What the predictions favor in a minibinder against a lysozyme

The target is a lysozyme from Alteromonadaceae, possibly just one domain of it: MKYTKLFQQIEHHEGRRYEPYKCSRGYWTIGVGRNLDTTGLSKQESIEIFGEIVPKSEYVSRLKAKPLNDNQIDMLLREDVSTAEDGCYSLVMMGVLNDARKAVLINMAFQMGINGLSKFTNTLVYISLEQYEQASEEMLDSKWHREDSPTRALEMSEQMKTGEWQ
The 81-residue minibinder that served as the first incumbent: MTREELEREFYREAIKIFEKAAKSYVKSGDDEPEGQIRLGAAFKEAEKAVGEYVKNGGDPRQVDVFIRQFQLLIELLRKKR

The two are predicted to dock like this:
Amino acid sequence: MKYTKLFQQIEHHEGRRYEPYKCSRGYWTIGVGRNLDTTGLSKQESIEIFGEIVPKSEYVSRLKAKPLNDNQIDMLLREDVSTAEDGCYSLVMMGVLNDARKAVLINMAFQMGINGLSKFTNTLVYISLEQYEQASEEMLDSKWHREDSPTRALEMSEQMKTGEWQ
Amino acid sequence: MTREELEREFYREAIKIFEKAAKSYVKSGDDEPEGQIRLGAAFKEAEKAVGEYVKNGGDPRQVDVFIRQFQLLIELLRKKR
């Protein structure tokens, strides 16, 4: 897996923020798309960021007072990509995919979660058949493309269709 | 042959077996006995191929993914009838 390209694509779509901000759905977020309200910080992440384990209610105020550095953002990103990739192996016929196409599924799981990705049933079937043009078309027949993230969906559908990094 | 290439080959073999049997089953109708027998035999053959993928270091969760994709393929083919 070309993780450098994968991280770059995810950061391109999610942005890189050193201070807490509210995402489009109203959740407190930081770094490259880390949701502080749902995912929060693990015990190890809290220690690496604050030097101690702190309650979730303190995250925003502490991070406004002392923003993340690049190493801390990269740590969170690596963990979130690992979680998304692991989830893909429980849902997608990953064995038929090259790295660019694997990255599409990981990007989707990163954004919408494994449950959200699981709703793309026709896309996943066409992937298993190596019918990537049809998979790409099914990705665009979605609220994800029509409303949530039109540009991201279009770029990822082209990467699925061609098998080449966009 | 690399491990990755071998893994893809096992997956592709399993999918070819499933797709061929699923198309035949849907074309001949859901209640045809010979179609159901062939589908069962194709499932066992494809499951063996996926088993070799896992034996060669593939992620074992992919067996369950494979089974679910087979079920969804039947549904997709019925919609296209």
């Amino acid at each position: 897996m070309k993780y450098t390209k994968l991280f770059q694509q995810i950061e391109h779509h999610e942005g890189r923020r050193y201070e807490p901000y509210k995402c489009s759905r109203g959740y407190w977020t930081i770094g490259v798309g880390r949701n502080l309200d749902t995912t929060g910080l693990s015990k190890q992440e809290s220690i690496e960021i604050f030097g101690e384990i702190v309650p979730k209610s303190e995250y925003v105020s502490r991070l406004k007072a002392k923003p993340l550095n690049d190493n801390q953002i990269d740590m969170l990103l690596r963990e979130d990509v690992s979680t998304a990739e692991d989830g893909c192996y429980s849902l997608v016929m990953m064995g038929v995919l090259n790295d660019a196409r694997k990255a599409v599924l990981i990007n989707m799981a990163f954004q919408m979660g494994i449950n959200g990705l699981s709703k793309f049933t026709n896309t996943l079937v066409y992937i298993s058949l190596e019918q990537y043009e049809q998979a790409s078309e099914e990705m665009l027949d979605s609220k994800w493309h029509r409303e949530d993230s039109p540009t991201r969906a279009l770029e990822m559908s082209e990467q699925m269709k061609t098998g080449e990094w966009q | 042959m690399t491990r990755e290439e071998l893994e893809r080959e096992f997956y592709r073999e399993a999918i070819k077996i499933f797709e061929k049997a699923a198309k035949s089953y849907v074309k001949s109708g859901d209640d045809e006995p010979e179609g159901q027998i062939r589908l069962g035999a194709a499932f066992k053959e494809a499951e063996k191929a996926v088993g070799e993928y896992v034996k060669n270091g593939g992620d074992p969760r992919q067996v369950d993914v494979f089974i679910r994709q087979f079920q969804l393929l039947i549904e997709l083919l019925r919609k296209k009838r």
Everything reported here, structures and rankings alike, was computed by models; nothing was measured in a laboratory.

The first design carried F66L + K80Y, and it ranked about the same as the incumbent, which stayed in place. In the binder's helix 3, Phe66 had packed on the target's Met93, and Leu66 kept that contact. Lys80, near the end of the same helix, had only approached the target's Tyr126, and Tyr80 made no steady contact. Trading one nonpolar side chain for another at Met93 may explain why so little changed.

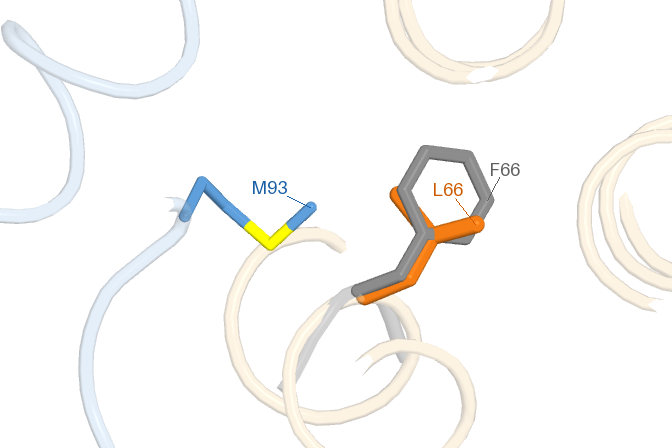
Close-up of F66L at the target's Met93, with the old side chain in gray, the new one in orange and the target's residues in blue. Only one of the repeated predictions is pictured each time, with dashes for its possible hydrogen bonds; some don't hold up in repeat predictions, and the text doesn't count them.

Next came R61S, alone. This design was also level with the incumbent, so it was not carried forward. Arg61, early in helix 3, had formed a salt bridge with the target's Asp86, hydrogen-bonded to that residue's backbone, and packed on Tyr89 and Ser90. The short, uncharged Ser61 did none of this. Losing so much without a drop in rank is surprising, and the contacts don't explain it.

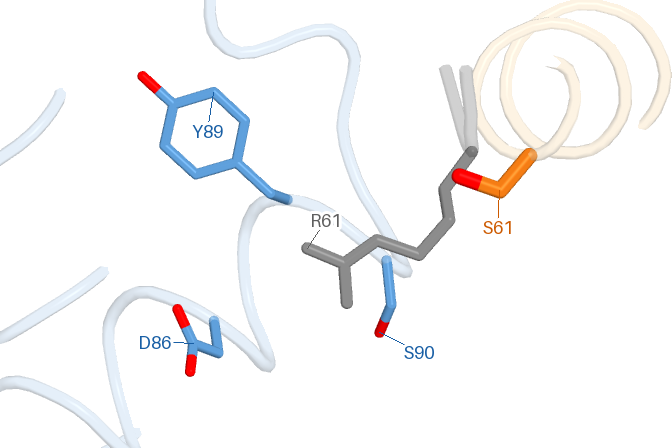
Close-up of R61S beside the target's Asp86, Tyr89 and Ser90.

The third design made a single swap in helix 1, Y11M. It was a better predicted binder and became the incumbent. Tyr11 had packed on the target's Met93, Gly95 and Val96, and Met11 covered the same three residues. One possible reason for the gain is that methionine has no polar hydroxyl to place against this largely nonpolar patch. Nearby, the binder's Ile15 also picked up Val96, and Gln62 began packing on Met93 and Met94.

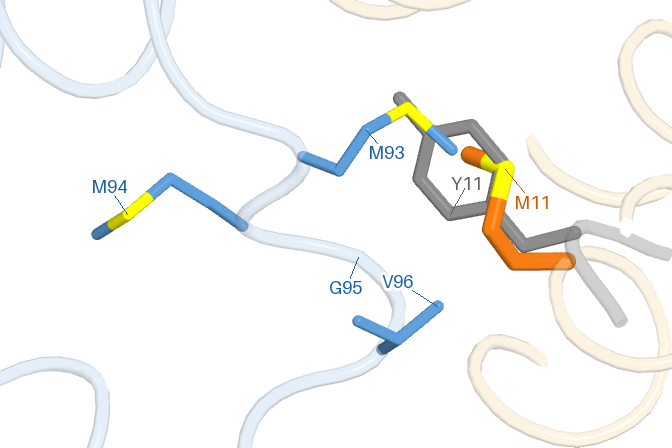
Close-up of Y11M with the target's Met93, Met94, Gly95 and Val96.

L76F followed, near the end of helix 3, and its ranking was about even with the incumbent's, which was kept. Leu76 had packed on the target's Val125 and Tyr126; the larger Phe76 held both and added Asn122. Elsewhere, though, the binder's Gln69 lost its hydrogen bond to the backbone of Val125 and its packing on Leu124, and Leu72 let go of Val125. The gain and the losses may have cancelled out.

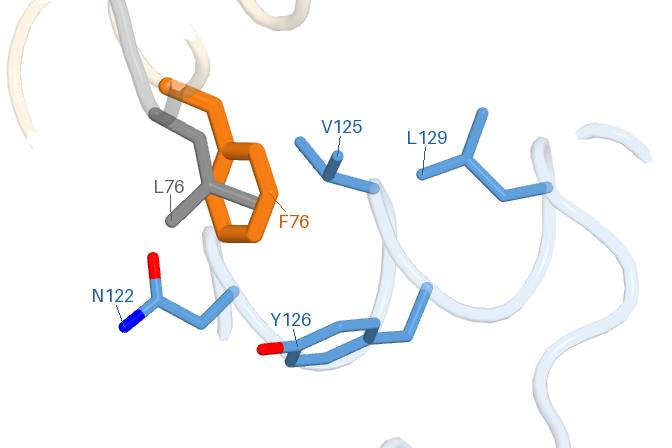
Close-up of L76F with the target's Asn122, Val125, Tyr126 and Leu129.

The fifth design combined M11F + D59S. It ranked far worse, and the incumbent stayed. Phe11 still packed on the target's Met93 and Gly95 but lost Val96. Asp59, in the loop before helix 3, had packed on the target's Tyr89, while the smaller Ser59 reached nothing steadily. Either loss could have contributed, and this pairing can't separate them.

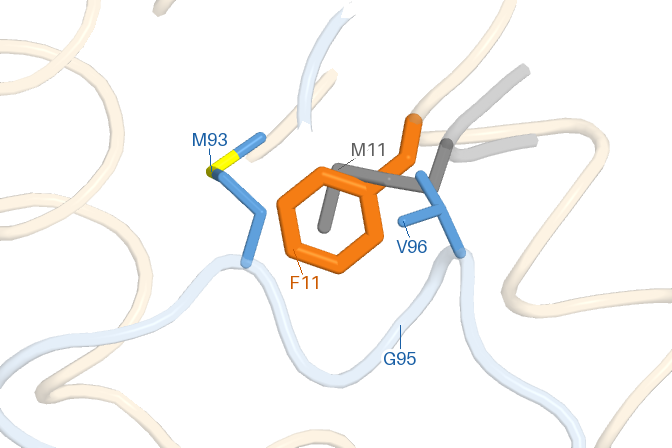
Close-up of M11F with the target's Met93, Gly95 and Val96.

Then R8E + F18A were tried in helix 1. The design was a poorer predicted binder and was dropped. Arg8 had packed on the target's Val96; Glu8, shorter and oppositely charged, only came near Gly95 and Leu97. Residue 18 had no steady target contact as either Phe or Ala. The lost packing at position 8 is a plausible cause, though the two swaps were made together.

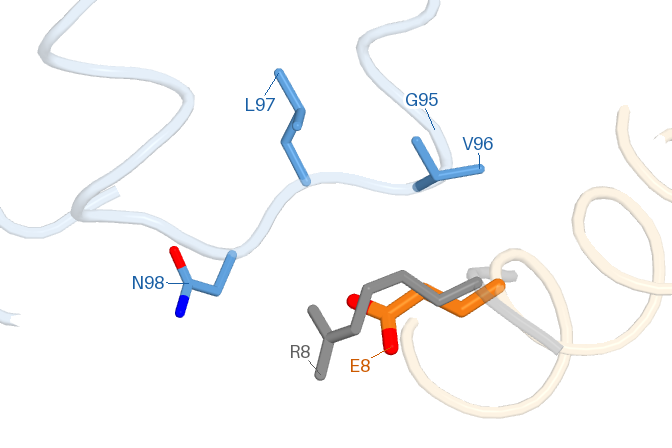
Close-up of R8E with the target's Gly95, Val96, Leu97 and Asn98.

I37R + R61K + Q62S + E75D came as a set of four, and the design ranked worse than the incumbent, which remained. Residues 37 and 75 touched nothing steadily before or after. Gln62 had hydrogen-bonded to the backbone of the target's Tyr89, Val92, Met94 and Gly95, and Ser62 lost all of it. Lys61 kept Arg61's positive charge but not its salt bridge with Asp86. Losing these polar contacts may have hurt, but no single swap can be blamed.

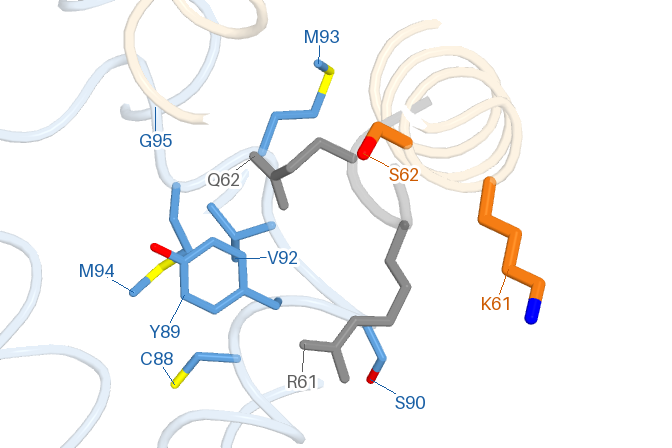
Close-up of Q62S and R61K with the target's Cys88, Tyr89, Ser90, Val92, Met93, Met94 and Gly95.

The eighth design held R12K + E19Q + S28A + Q62S. It fell far below the incumbent, which was kept. Arg12, in helix 1, had a salt bridge with the target's Glu130, whereas Lys12 only came close to Val96. Gln19 kept Glu19's packing on Leu129 but not its hydrogen bond to Gln131, Ser62 again lost its contacts, and residue 28 never had any. The missing salt bridge is one likely cost among several.

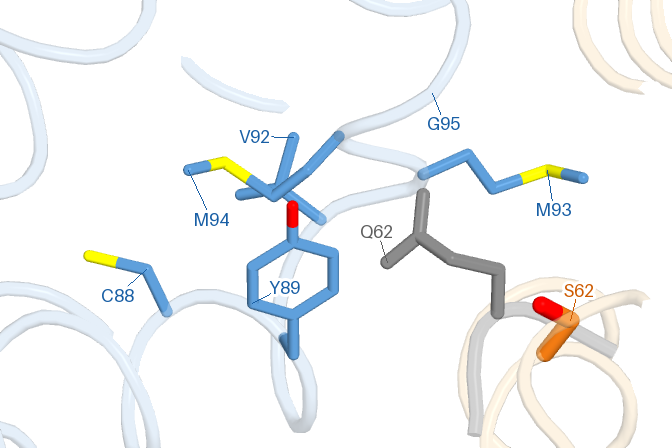
Close-up of Q62S with the target's Cys88, Tyr89, Val92, Met93, Met94 and Gly95.

With E7Y + Q69L, the design ranked better and became the new incumbent. Gln69, midway along helix 3, had packed on the target's Met93, Leu124 and Ser128 and hydrogen-bonded to Ser128 and to the backbone of Val125. Leu69 kept only Leu124. Tyr7 made no steady contact. Fewer contacts with a better ranking is a puzzle; perhaps a nonpolar side chain simply suits Leu124, but the swaps were not tested apart.

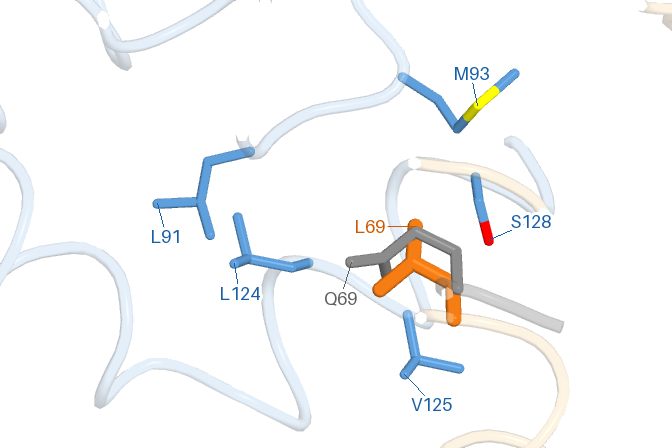
Close-up of Q69L with the target's Leu91, Met93, Leu124, Val125 and Ser128.

A14V + E19Q + S28A + R61K gave a poorer predicted binder, and the incumbent held. The binder also shifted on the target. Val14 gained packing on Met93, and Gln19 hydrogen-bonded to Glu130 and to the backbone of Leu129. Lys61, however, lost every contact Arg61 had made with Asp86, Tyr89 and Ser90. That loss may have outweighed the gains, though the shift clouds any single explanation.

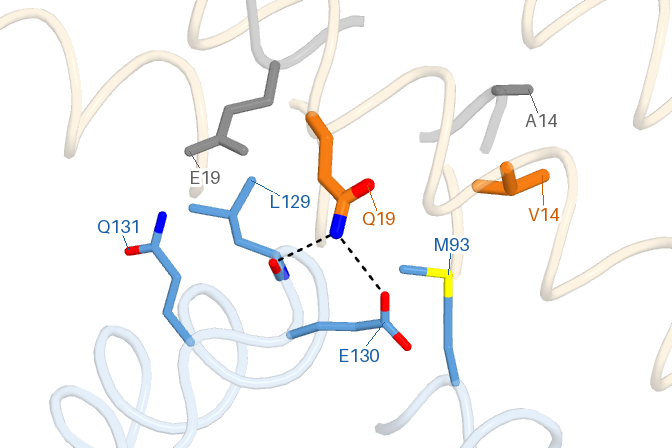
Close-up of E19Q and A14V with the target's Met93, Leu129, Glu130 and Gln131.

E19K + L69F + L72Y + L76I ranked far worse, leaving the incumbent unchanged. Phe69 left Leu124 for the target's Met93, Val125, Ser128 and Leu129. Tyr72 still packed on Thr121 and Val125, Ile76 exchanged Tyr126 for Asn122, and Lys19 lost the hydrogen bond to Gln131. Contacts were plentiful, so counting them doesn't explain the fall; the extra bulk of two aromatic rings may have been hard to fit.

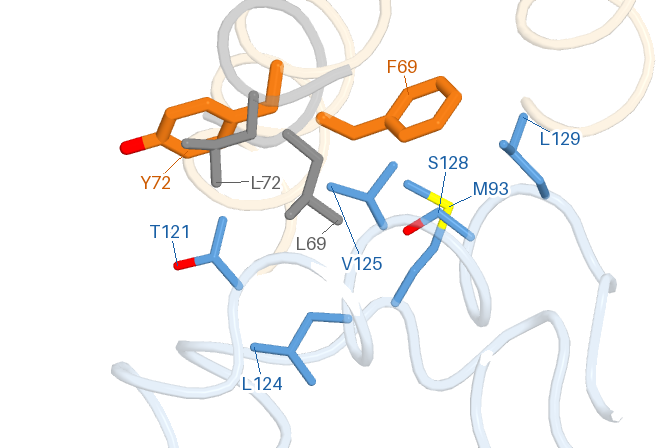
Close-up of L69F and L72Y with the target's Met93, Thr121, Leu124, Val125, Ser128 and Leu129.

R12F + L69F produced another design far below the incumbent, which was retained. Phe12 still packed on the target's Val96 and Glu130, but an uncharged ring cannot form Arg12's salt bridge with Glu130, and that may be part of the cost. Phe69 again gave up Leu124, this time for Val125, Ser128 and Leu129.

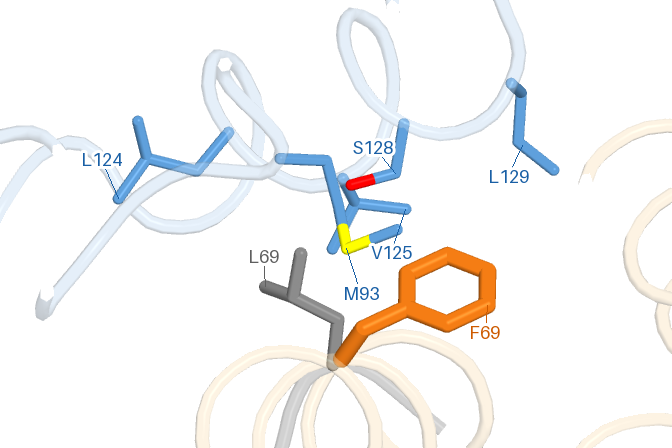
Close-up of L69F with the target's Met93, Leu124, Val125, Ser128 and Leu129.

M11F was then tried by itself. The design and the incumbent were practically tied, and the incumbent stayed. Met11 now packed steadily only on the target's Gly95, while Phe11 reached Met93, Gly95 and Val96. Both side chains are nonpolar, which may be what matters most here. The result also casts some suspicion on D59S in the earlier pairing, although that design was built on a different incumbent.

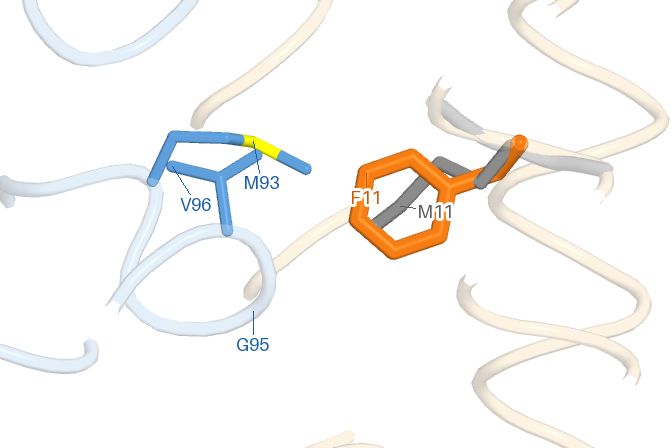
Close-up of M11F, tried alone, with the target's Met93, Gly95 and Val96.

M11F + L76F joined two swaps already seen singly. Together they ranked far worse, and the incumbent was kept. Phe11 packed on the target's Met93, Gly95 and Val96, and Phe76 on Asn122, Val125 and Tyr126; the one loss was Arg61's packing on Ser90. The contacts don't account for so large a drop.

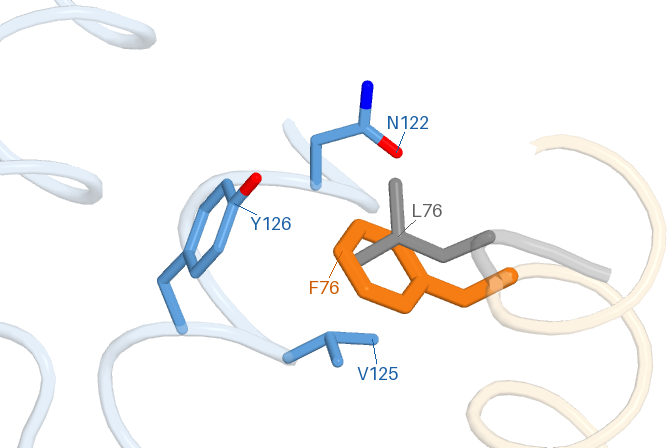
Close-up of L76F with the target's Asn122, Val125 and Tyr126.

L69N + K79R ranked worse and went no further. Asn69 gained a hydrogen bond to the target's Ser128 but lost the packing on Leu124, and Arg79 gained one to Asn122. Two new hydrogen bonds did not make up the difference, perhaps because polar Asn69 is a poor partner for nonpolar Leu124.

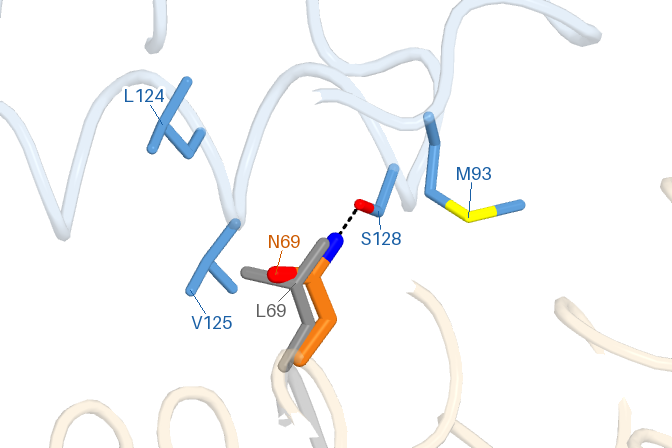
Close-up of L69N with the target's Met93, Leu124, Val125 and Ser128.

R12F + E19T + L73F + L76V made a far poorer predicted binder, so the incumbent stood. Phe12 touched nothing steadily, and the salt bridge with Glu130 was gone. Thr19 lost the hydrogen bond to Gln131, Phe73 kept Leu129 but not Val125, and the shorter Val76 lost both Val125 and Tyr126. So many losses at once could well explain the result, without ranking them.

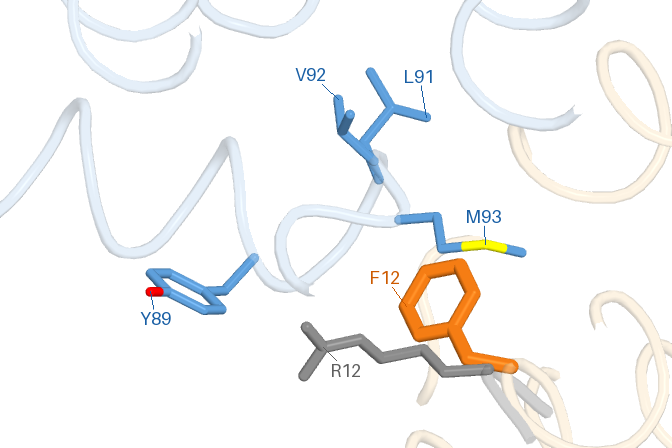
Close-up of R12F, the old binder laid onto the new pose, with the target's Tyr89, Leu91, Val92 and Met93.

The last design carried F18A + E19Q + S28A + Q62S. It was a better predicted binder and replaced the incumbent. Gln19 hydrogen-bonded to the backbone of the target's Ser128 and still packed on Leu129. Ser62 lost Gln62's hydrogen bonds but kept packing on Met93, which it had not done in its two earlier designs. Residues 18 and 28 made no steady contact. The contacts alone don't say which swap helped.

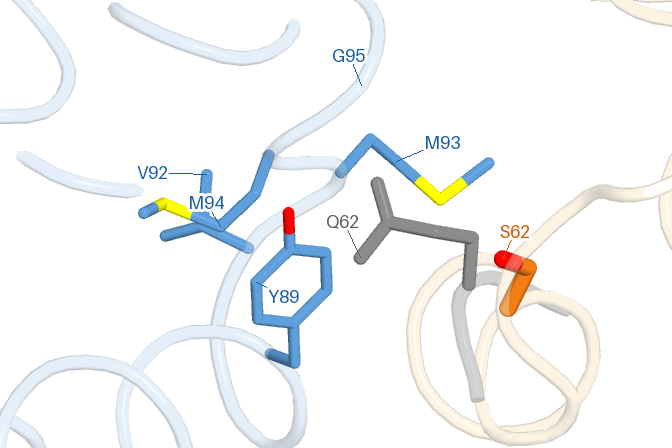
Close-up of Q62S with the target's Tyr89, Val92, Met93, Met94 and Gly95.

That design is the overall best, predicted to be far better than the start, with a confidently modelled interface. It combines E7Y, Y11M, F18A, E19Q, S28A, Q62S and Q69L: MTREELYREFMREAIKIAQKAAKSYVKAGDDEPEGQIRLGAAFKEAEKAVGEYVKNGGDPRSVDVFIRLFQLLIELLRKKR

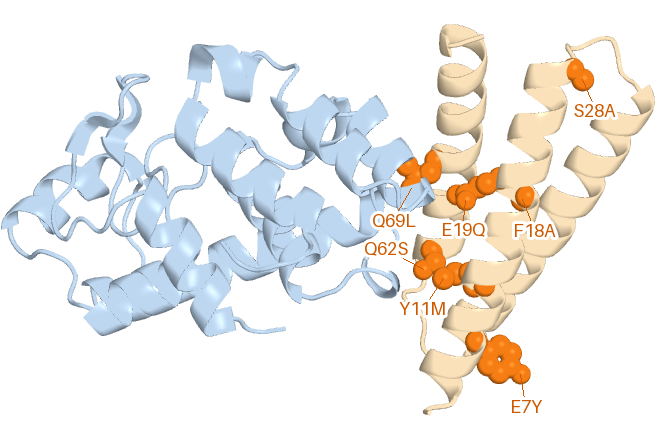
The whole final complex, with the target in pale blue, the binder in pale orange and the side chains that differ from the start as orange spheres.

What does this target seem to want? The predictions favor two binder helices, 1 and 3, laid against a mostly nonpolar surface with a few charged anchors. Position 11 should be nonpolar: Met beat Tyr, and Phe matched Met when tried alone. Position 69 seems to prefer Leu, facing Leu124; designs with Phe or Asn there did worse, always alongside other swaps. Val65, Leu72 and Leu73 fill out the nonpolar contact in the best design. Leu76 is the safe choice at its position, since Phe was neutral alone but poor in combination, and Ile and Val appeared only in designs that fell far behind.

Arg12 is worth keeping for its salt bridge with Glu130: every design that replaced it, with Lys or Phe, ranked far worse, though never on that swap alone. Arg8 looks useful against Val96, with one paired trial behind it. Arg61 is less certain, because Ser was neutral while Lys appeared only in poorer mixtures. Gln is workable at position 19 and Ser at 62, but both also appeared in poorer designs, so their value depends on what surrounds them. Above all, avoid giving up Arg12, be wary of adding several aromatic rings at once, and don't assume that more contacts mean a better predicted binder.